# Side-chain replacements in a minibinder against a carboxypeptidase-like regulatory domain

A loop phenylalanine is the landmark of this site on a carboxypeptidase-like regulatory domain-containing protein from Flavobacteriaceae. All structures and binding effects described here were predicted by computer, not measured in a laboratory.

Target sequence: MTKTVFLLLLIVFPFYGWGQIQGTFVQDGYPYPMVKVYFEGISGKASSSFEGNFQLKIPQDSIPNHLIINYNGITLTVTDCPLENGETLDFGTFILPKFKQLTIEEYHALKRKNRKQCLPLYQGSNIVGYQLKNELEASKLQLYCDENKGVSNFIFDKKRNAFTTSWENFIHCN

Starting binder, 69 residues: MDKKEMNFIADVFLKSIQFKEEDGFDISEFVEELRKFAKKYGKEVKIPDDYENLTTEEKEKILEDMLKQ

Modelled complex:
Amino acid sequence: MTKTVFLLLLIVFPFYGWGQIQGTFVQDGYPYPMVKVYFEGISGKASSSFEGNFQLKIPQDSIPNHLIINYNGITLTVTDCPLENGETLDFGTFILPKFKQLTIEEYHALKRKNRKQCLPLYQGSNIVGYQLKNELEASKLQLYCDENKGVSNFIFDKKRNAFTTSWENFIHCN
Amino acid sequence: MDKKEMNFIADVFLKSIQFKEEDGFDISEFVEELRKFAKKYGKEVKIPDDYENLTTEEKEKILEDMLKQ
């Protein structure tokens, strides 16, 4: 009697059809923790570990739209993710970009309107520079991307307050 | 021993505290991650029982006090 119930439970719970995406985040040669990853409009979020790894599963029959990667006040949006039910997409290691940085001199040379687009950069209680909210710093590691494979270029979308690229570009500079 | 990595992770925590409103990082998630961080590097963290009312400055002080050990 007990063995029959156990076998029925194994048969009743088929689990195919869930898609998932996984990968690793790094910056400055270190694993980057606490990066939030989710699909816009779909329940469930993943957070990267102290080893930089994450795994995001989405409900069966969800229709992925924009993959959101959120860290350090930056929102990256990746369009056209080809995730399907039952698939695992692994983008390998992705080097997280930073906001473009300005020296204090460069900041003060900006017009007042443009200074409002900056965030202060602190060392302790002292401001030591600024960051532009609408521009990412080009990474040296992104410059190693093969031109024949493409380059992941995030373009600032003011409506979303986010940096957007396609999945194809994202993968080729991974 | 791996002080450069610890300092890098500490900077990630500091930045997440500073952008908290838009990141959706709730206080119990902050506490859980901070305890994992302390354990990873053999540090002690003292979190008040009333942690739900921690200010940004108090969170920064907790992190700084941990790093001084």
């Amino acid at each position: 009697m007990t063995k029959t119930v156990f076998l029925l439970l194994l048969i009743v719970f088929p689990f195919y059809g869930w898609g998932q995406i996984q990968g690793t985040f790094v910056q400055d040669g270190y694993p980057y923790p606490m990066v939030k990853v989710y699909f816009e409009g779909i329940s469930g979020k993943a957070s990267s570990s102290f080893e930089g790894n994450f795994q995001l599963k989405i409900p069966q029959d969800s229709i992925p739209n924009h993959l959101i990667i959120n860290y350090n006040g930056i929102t990256l949006t990746v369009t056209d993710c080809p995730l399907e039910n039952g698939e695992t997409l692994d983008f390998g290691t992705f080097i997280l970009p930073k906001f473009k940085q300005l020296t204090i001199e460069e900041y003060h040379a900006l017009k007042r309107k443009n200074r409002k687009q900056c965030l202060p950069l602190y060392q302790g209680s002292n401001i030591v520079g600024y960051q532009l909210k609408n521009e990412l710093e080009a990474s040296k590691l992104q410059l190693y991307c093969d031109e024949n494979k493409g380059v992941s270029n995030f373009i600032f979308d003011k409506k979303r307050n986010a940096f957007t690229t396609s999945w194809e570009n994202f993968i080729h500079c991974n | 021993m791996d002080k450069k990595e610890m300092n890098f992770i500490a900077d990630v925590f500091l930045k997440s505290i500073q952008f908290k409103e838009e990141d959706g990082f709730d206080i119990s998630e902050f506490v859980e991650e901070l305890r994992k961080f302390a354990k990873k590097y053999g540090k002690e963290v003292k979190i008040p029982d009333d942690y739900e009312n921690l200010t940004t400055e108090e969170k920064e002080k907790i992190l700084e006090d941990m790093l001084k050990q």

The binder's first helix lay along the target's Tyr30 to Met34, the following loop reached Asn72, and the second helix met that phenylalanine, Phe50. Each trial altered the best design so far, called the reference. Replaced residues are always the binder's, and their contact partners are the target's.

## Trial 1: Lys15 to Glu, Asp23 to Ser

Lys15, in the first helix, rested against Asn72, while Asp23, in the loop, grazed Lys36, Asn70 and Gly73. The pair was predicted to be very damaging. No reliable complex emerged, leaving the charge reversal and the lost carboxylate both suspect.

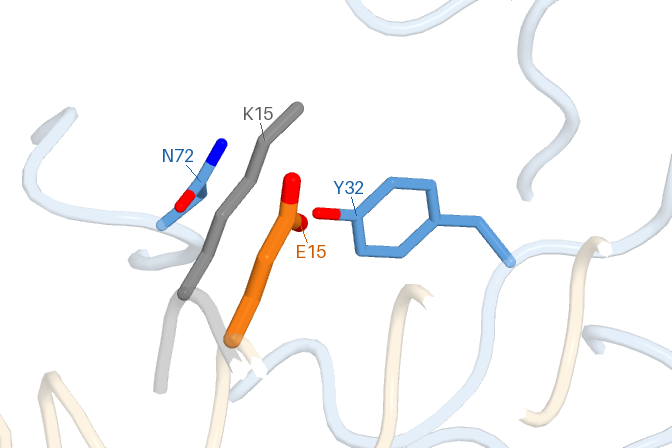
Lys15 to Glu near target Tyr32 and Asn72, with the old side chain gray, the new one orange and target residues blue. Throughout, dashed lines are the polar contacts of just the one model drawn; the text follows the consensus of the predictions, so the two can differ.

## Trial 2: Glu5 to Met, Asp23 to Glu

Glu5, early in the first helix, touched Tyr30, and Asp23 had only its faint contacts. Predicted affinity fell sharply. Met5 kept Tyr30 and Glu23 brushed Asn70, but the binder shifted. Its Phe30 gained Met34 while its Phe13 and Lys40 left Phe50, possibly a poor exchange.

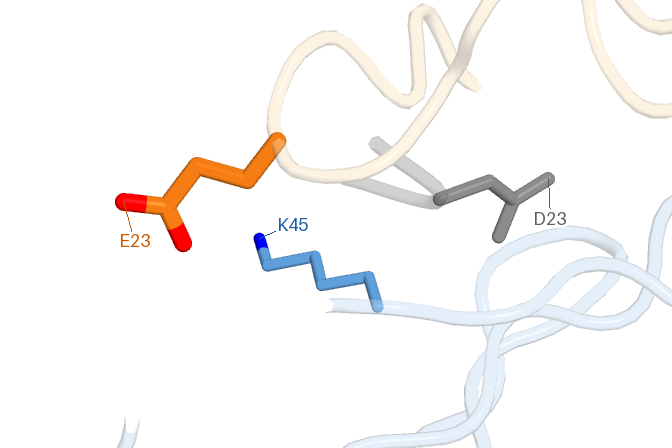
Asp23 to Glu near target Lys45, with the old binder laid onto the new pose.

## Trial 3: Glu5 to Tyr, Glu33 to Arg

Glu5 bordered Tyr30, and Glu33, in the second helix, lay against Met34. This variant was less likely to bind, by the model. Tyr5 stayed on Tyr30, and Arg33 touched Met34 and Phe50 and hydrogen-bonded to the Ser48 backbone. As the pose shifted, the binder's Phe30 reached Phe50 and its Lys40 withdrew. Removing a negative charge at 33 may have outweighed the added contacts.

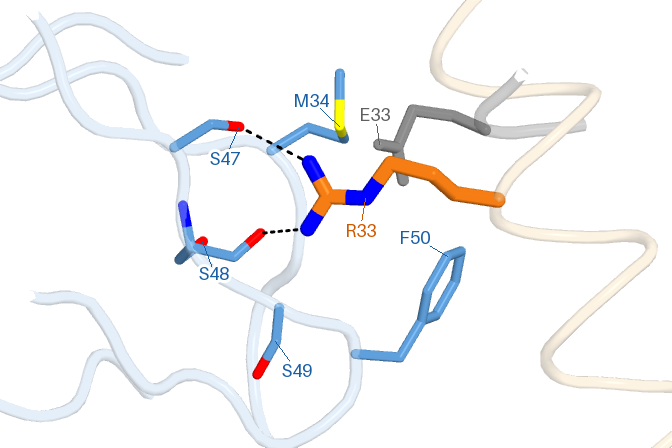
Glu33 to Arg beside target Met34, Ser47, Ser48, Ser49 and Phe50.

## Trial 4: Glu5 to Phe, Phe19 to Tyr

Glu5 adjoined Tyr30, while Phe19, in the loop, nestled against Asn72, Gly73 and Leu119. The predicted effect was strongly negative, and the model could not place the binder with confidence. The added hydroxyl may have fitted poorly at 19, though Phe5 could also have been responsible.

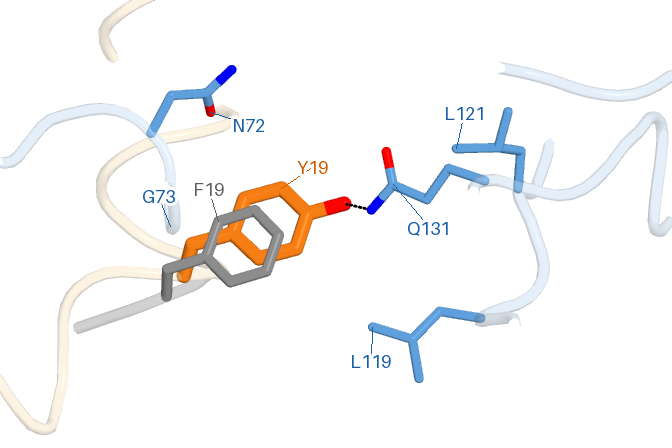
Phe19 to Tyr among target Asn72, Gly73, Leu119, Leu121 and Gln131.

## Trial 5: Phe8 to Leu, Phe37 to Tyr

Phe8, in the first helix, contacted Gln27, Asp28, Tyr30 and Tyr32, and Phe37, in the second, met Phe50. Predicted affinity dropped steeply, leaving no dependable pose. Leucine lacks a flat aromatic face and tyrosine adds polarity, so either could have spoiled the packing.

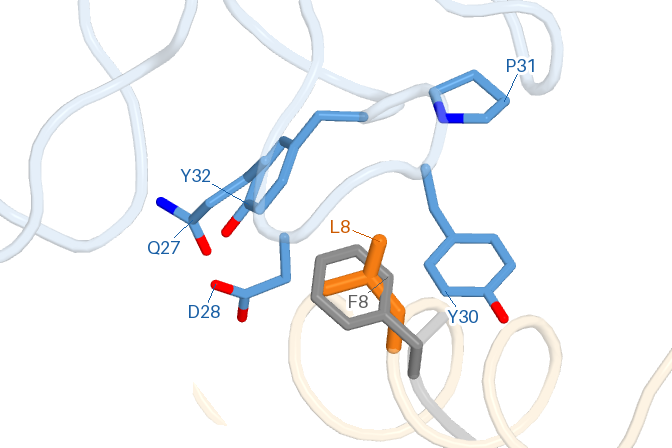
Phe8 to Leu beside target Gln27, Asp28, Tyr30, Pro31 and Tyr32.

## Trial 6: Val12 to Phe, Asp23 to Gln

Val12 sat midway along the first helix against Tyr32, Pro33 and Met34, whereas Asp23 hardly reached the target. The model rated the variant far less likely to bind and found no convincing placement. Crowding at 12 was plausible, but could not be separated from the loop replacement.

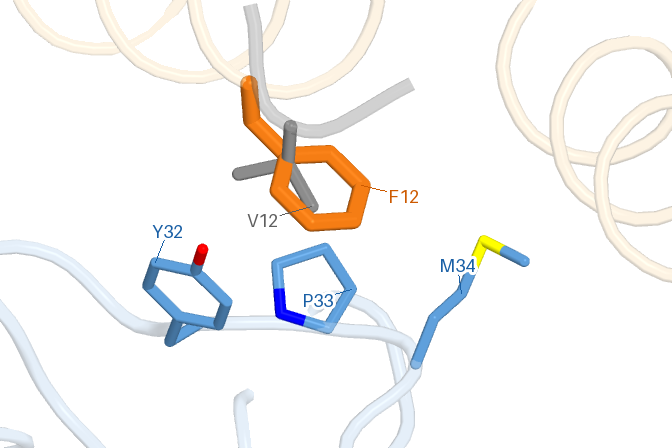
Val12 to Phe against target Tyr32, Pro33 and Met34.

## Trial 7: Lys15 to Leu, Lys40 to Ser

Lys15 touched Asn72, and Lys40, in the second helix, leaned on Phe50 and formed a salt bridge with Glu51. These replacements were predicted to be highly damaging. Leu15 retained Asn72, but Ser40 made no lasting contact, and the binder's Lys4 left Tyr30. Serine, short and uncharged, probably could do neither of the lysine's jobs.

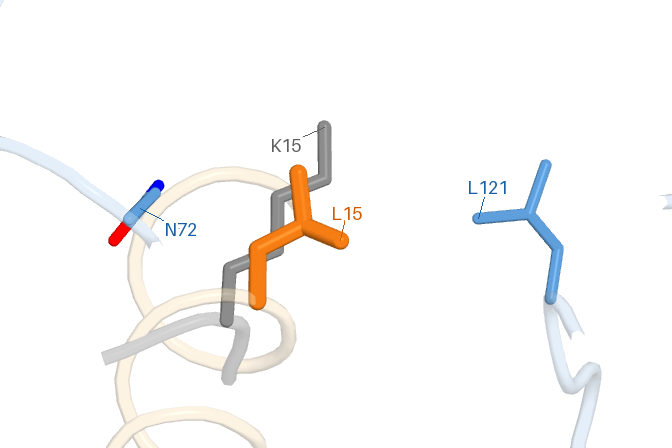
Lys15 to Leu near target Asn72 and Leu121.

## Trial 8: Lys15 to Met, Phe37 to Lys

Lys15 lay beside Asn72, and Phe37 against Phe50. The predicted effect was severely negative, with no trustworthy complex. Exchanging an aromatic contact for a charge was a likely cause, although Met15 was not tested alone.

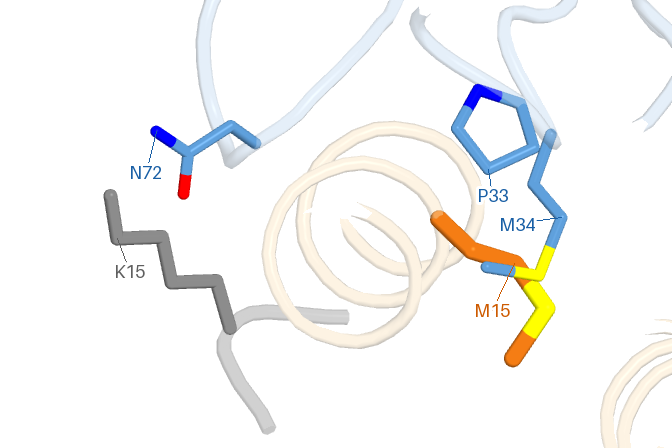
Lys15 to Met near target Pro33, Met34 and Asn72, with the variant laid onto the earlier pose.

## Trial 9: Glu5 to Leu, Glu33 to Asp

Glu5 touched Tyr30, and Glu33 touched Met34. Predicted affinity rose, and this design became the reference, carrying both replacements forward. In a shifted pose, Leu5 met Pro31 and Asp33 kept Met34, while the binder's Phe25 lost it. Leucine may suit the nonpolar proline ring, and aspartate keeps the charge on a shorter arm, but their contributions were not separated.

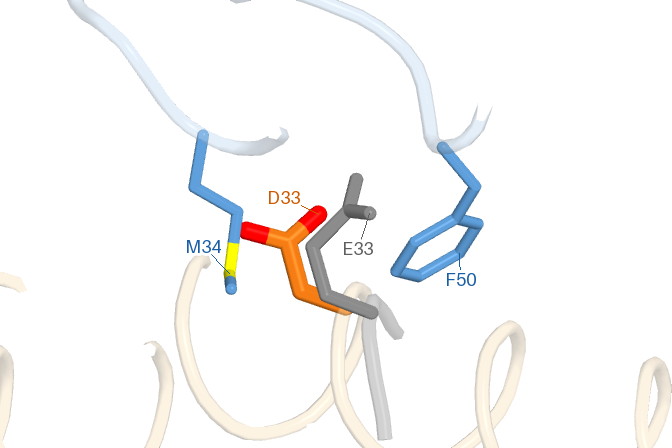
Glu33 to Asp near target Met34 and Phe50.

## Trial 10: Lys4 to Trp, Ile9 to Phe

In the first helix, Lys4 contacted Tyr30, and Ile9 fitted against Pro33 and Phe50. By the model, binding became much less likely, and the pose was uncertain. One or both larger rings may have lacked room.

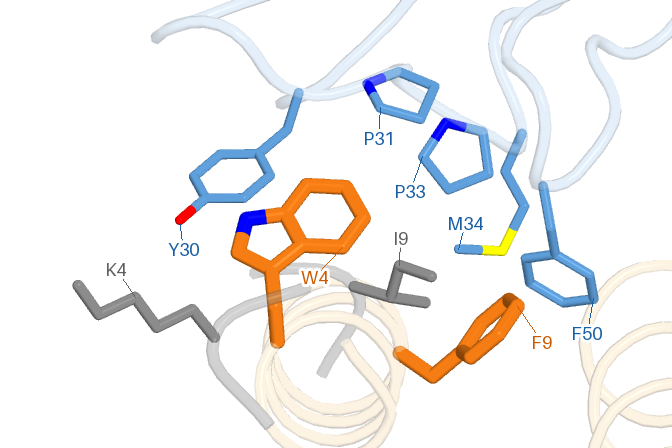
Lys4 to Trp and Ile9 to Phe near target Tyr30, Pro31, Pro33, Met34 and Phe50, with the variant laid onto the earlier pose.

## Trial 11: Leu5 to His, Phe13 to Met

Leu5 rested on Pro31, and Phe13, also in the first helix, on Met34 and Phe50. The pair was predicted to be tolerated, with no clear change, so the reference stood. His5 touched both Tyr30 and Pro31, while Met13 kept only Met34. Either both positions were permissive, or a gain offset a loss.

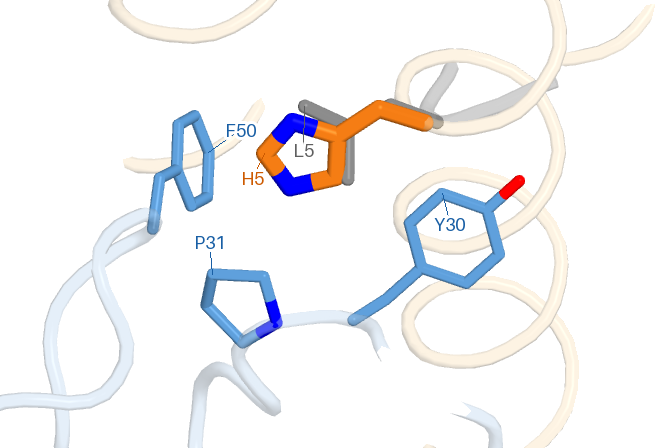
Leu5 to His near target Tyr30, Pro31 and Phe50.

## Trial 12: Phe8 to His

In the reference, Phe8 lay against Gln27, Tyr30 and Tyr32. This replacement alone sent predicted affinity sharply down, and no credible pose remained. The tyrosines probably needed a larger, less polar ring, which would also fit the earlier result with leucine.

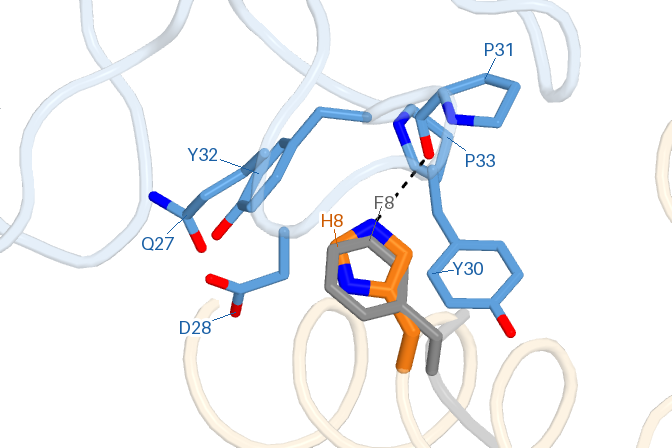
Phe8 to His beside target Gln27, Asp28 and Tyr30 through Pro33.

## Trial 13: Asp33 to Asn

Asp33 contacted Met34. Its neutral counterpart was predicted to be very damaging and gave no reliable complex. The Met34 contact did not explain this. Because the two side chains are similar in size, the negative charge probably mattered.

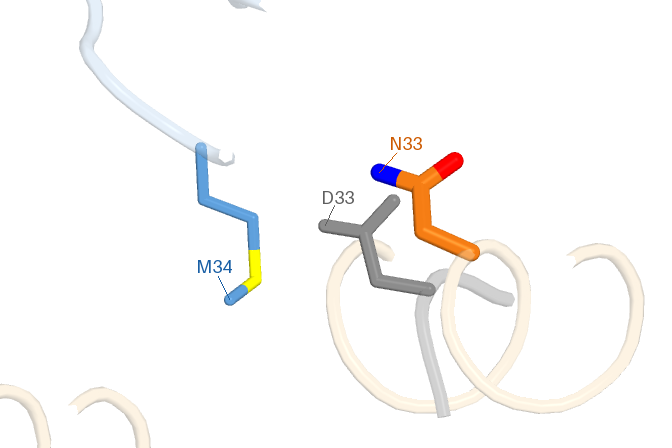
Asp33 to Asn beside target Met34, with the variant laid onto the earlier pose.

## Trial 14: Phe19 to Asn, Asp23 to Asn

Phe19 now touched Asn72, Gly73, Phe99 and Leu119, while Asp23 had no consistent partner. The predicted effect was heavily negative, and the binder could not be placed reliably. Losing the ring's nonpolar surface was a plausible cause, though every trial that replaced Asp23 had also fared poorly.

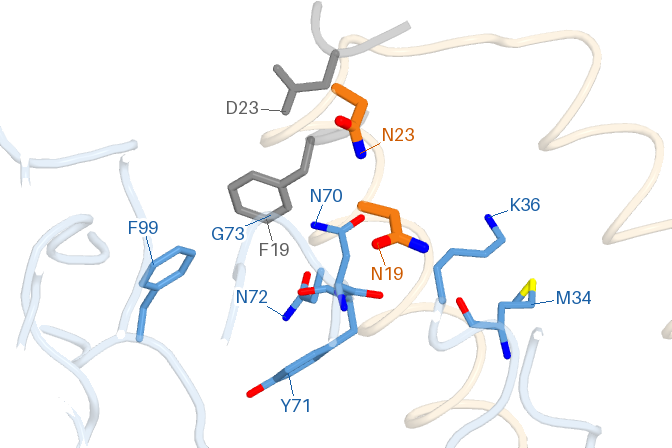
Phe19 to Asn and Asp23 to Asn near target Met34, Lys36, Asn70 through Gly73 and Phe99, with the variant laid onto the earlier pose.

## Trial 15: Lys36 to Arg

The binder's Lys36, in the second helix, lay against Phe50. With arginine there, the design was far less likely to bind, by the model, and lacked a dependable pose. The charge was unchanged, so the broader guanidinium group may have fitted badly.

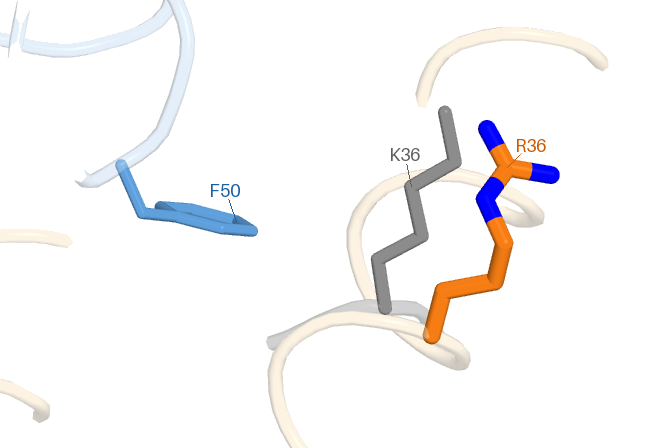
Binder Lys36 to Arg beside target Phe50, with the variant laid onto the earlier pose.

## Trial 16: Lys15 to Asn

Lys15 still touched Asn72. This replacement was predicted to be advantageous and entered the reference. Asn15 lay against Tyr122 and hydrogen-bonded to its backbone. The binder's Asp23 gained a backbone hydrogen bond to Asn70, and its Glu29 reached the target's Lys36 and formed a salt bridge with Lys45, although Phe13 left Phe50. A short, neutral amide probably suited that strand's backbone, to which leucine and methionine side chains cannot hydrogen-bond.

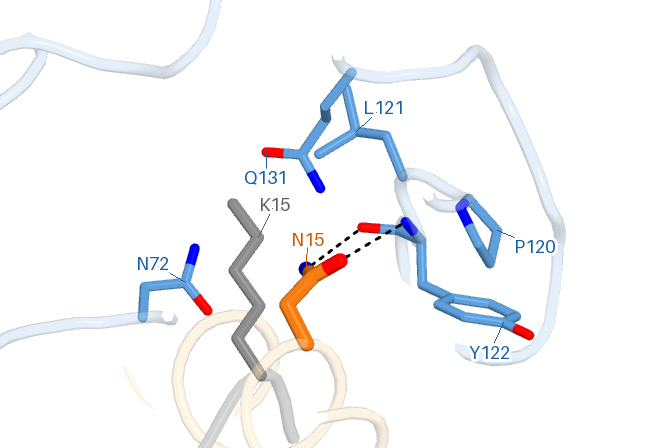
Lys15 to Asn near target Asn72, Pro120, Leu121, Tyr122 and Gln131.

## The final design

The best design combined Glu5 to Leu, Lys15 to Asn and Glu33 to Asp. Its predicted affinity was far above that of the start, and its interface was modelled with confidence.

Final binder: MDKKLMNFIADVFLNSIQFKEEDGFDISEFVEDLRKFAKKYGKEVKIPDDYENLTTEEKEKILEDMLKQ

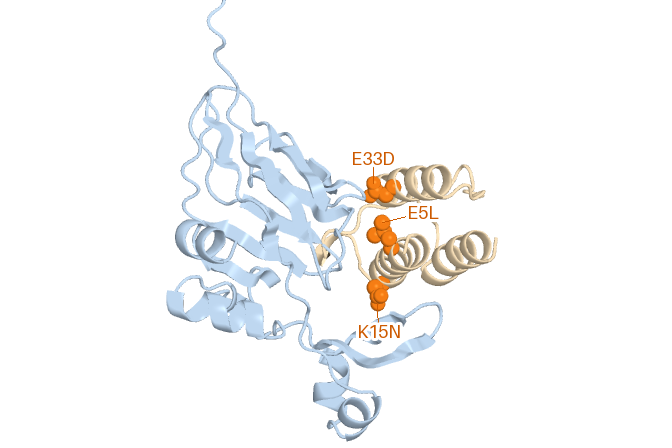
The final complex, with the target pale blue, the binder pale orange and side chains that differ from the start as orange spheres.

## What this target wants from a binder

The predictions favored a nonpolar face on the binder's first helix: Phe8 against the target's Tyr30 and Tyr32, with compact Ile9 and Val12 along the target's Tyr32 to Met34. Positions 5 and 13 appeared more flexible. The binder's Phe19 covered the target's Asn72, Gly73 and Leu119, and its Lys36, Phe37 and Lys40 gathered around Phe50, with Lys40 also pairing with Glu51.

Polar contacts completed the modelled interface. The binder's Asp11, Asn15 and Gln18 hydrogen-bonded to the target backbone at Gly124, Tyr122 and Pro120, respectively. Its Glu29 and Asp33 formed salt bridges with the target's Lys36, and Glu29 also with Lys45.

The clearest replacements to avoid, by the model, were histidine at binder position 8, asparagine at 33 and arginine at 36. Paired trials argued less firmly against enlarging residues 4, 9 or 12, making 19 or 37 more polar, shortening Lys40 or replacing Asp23.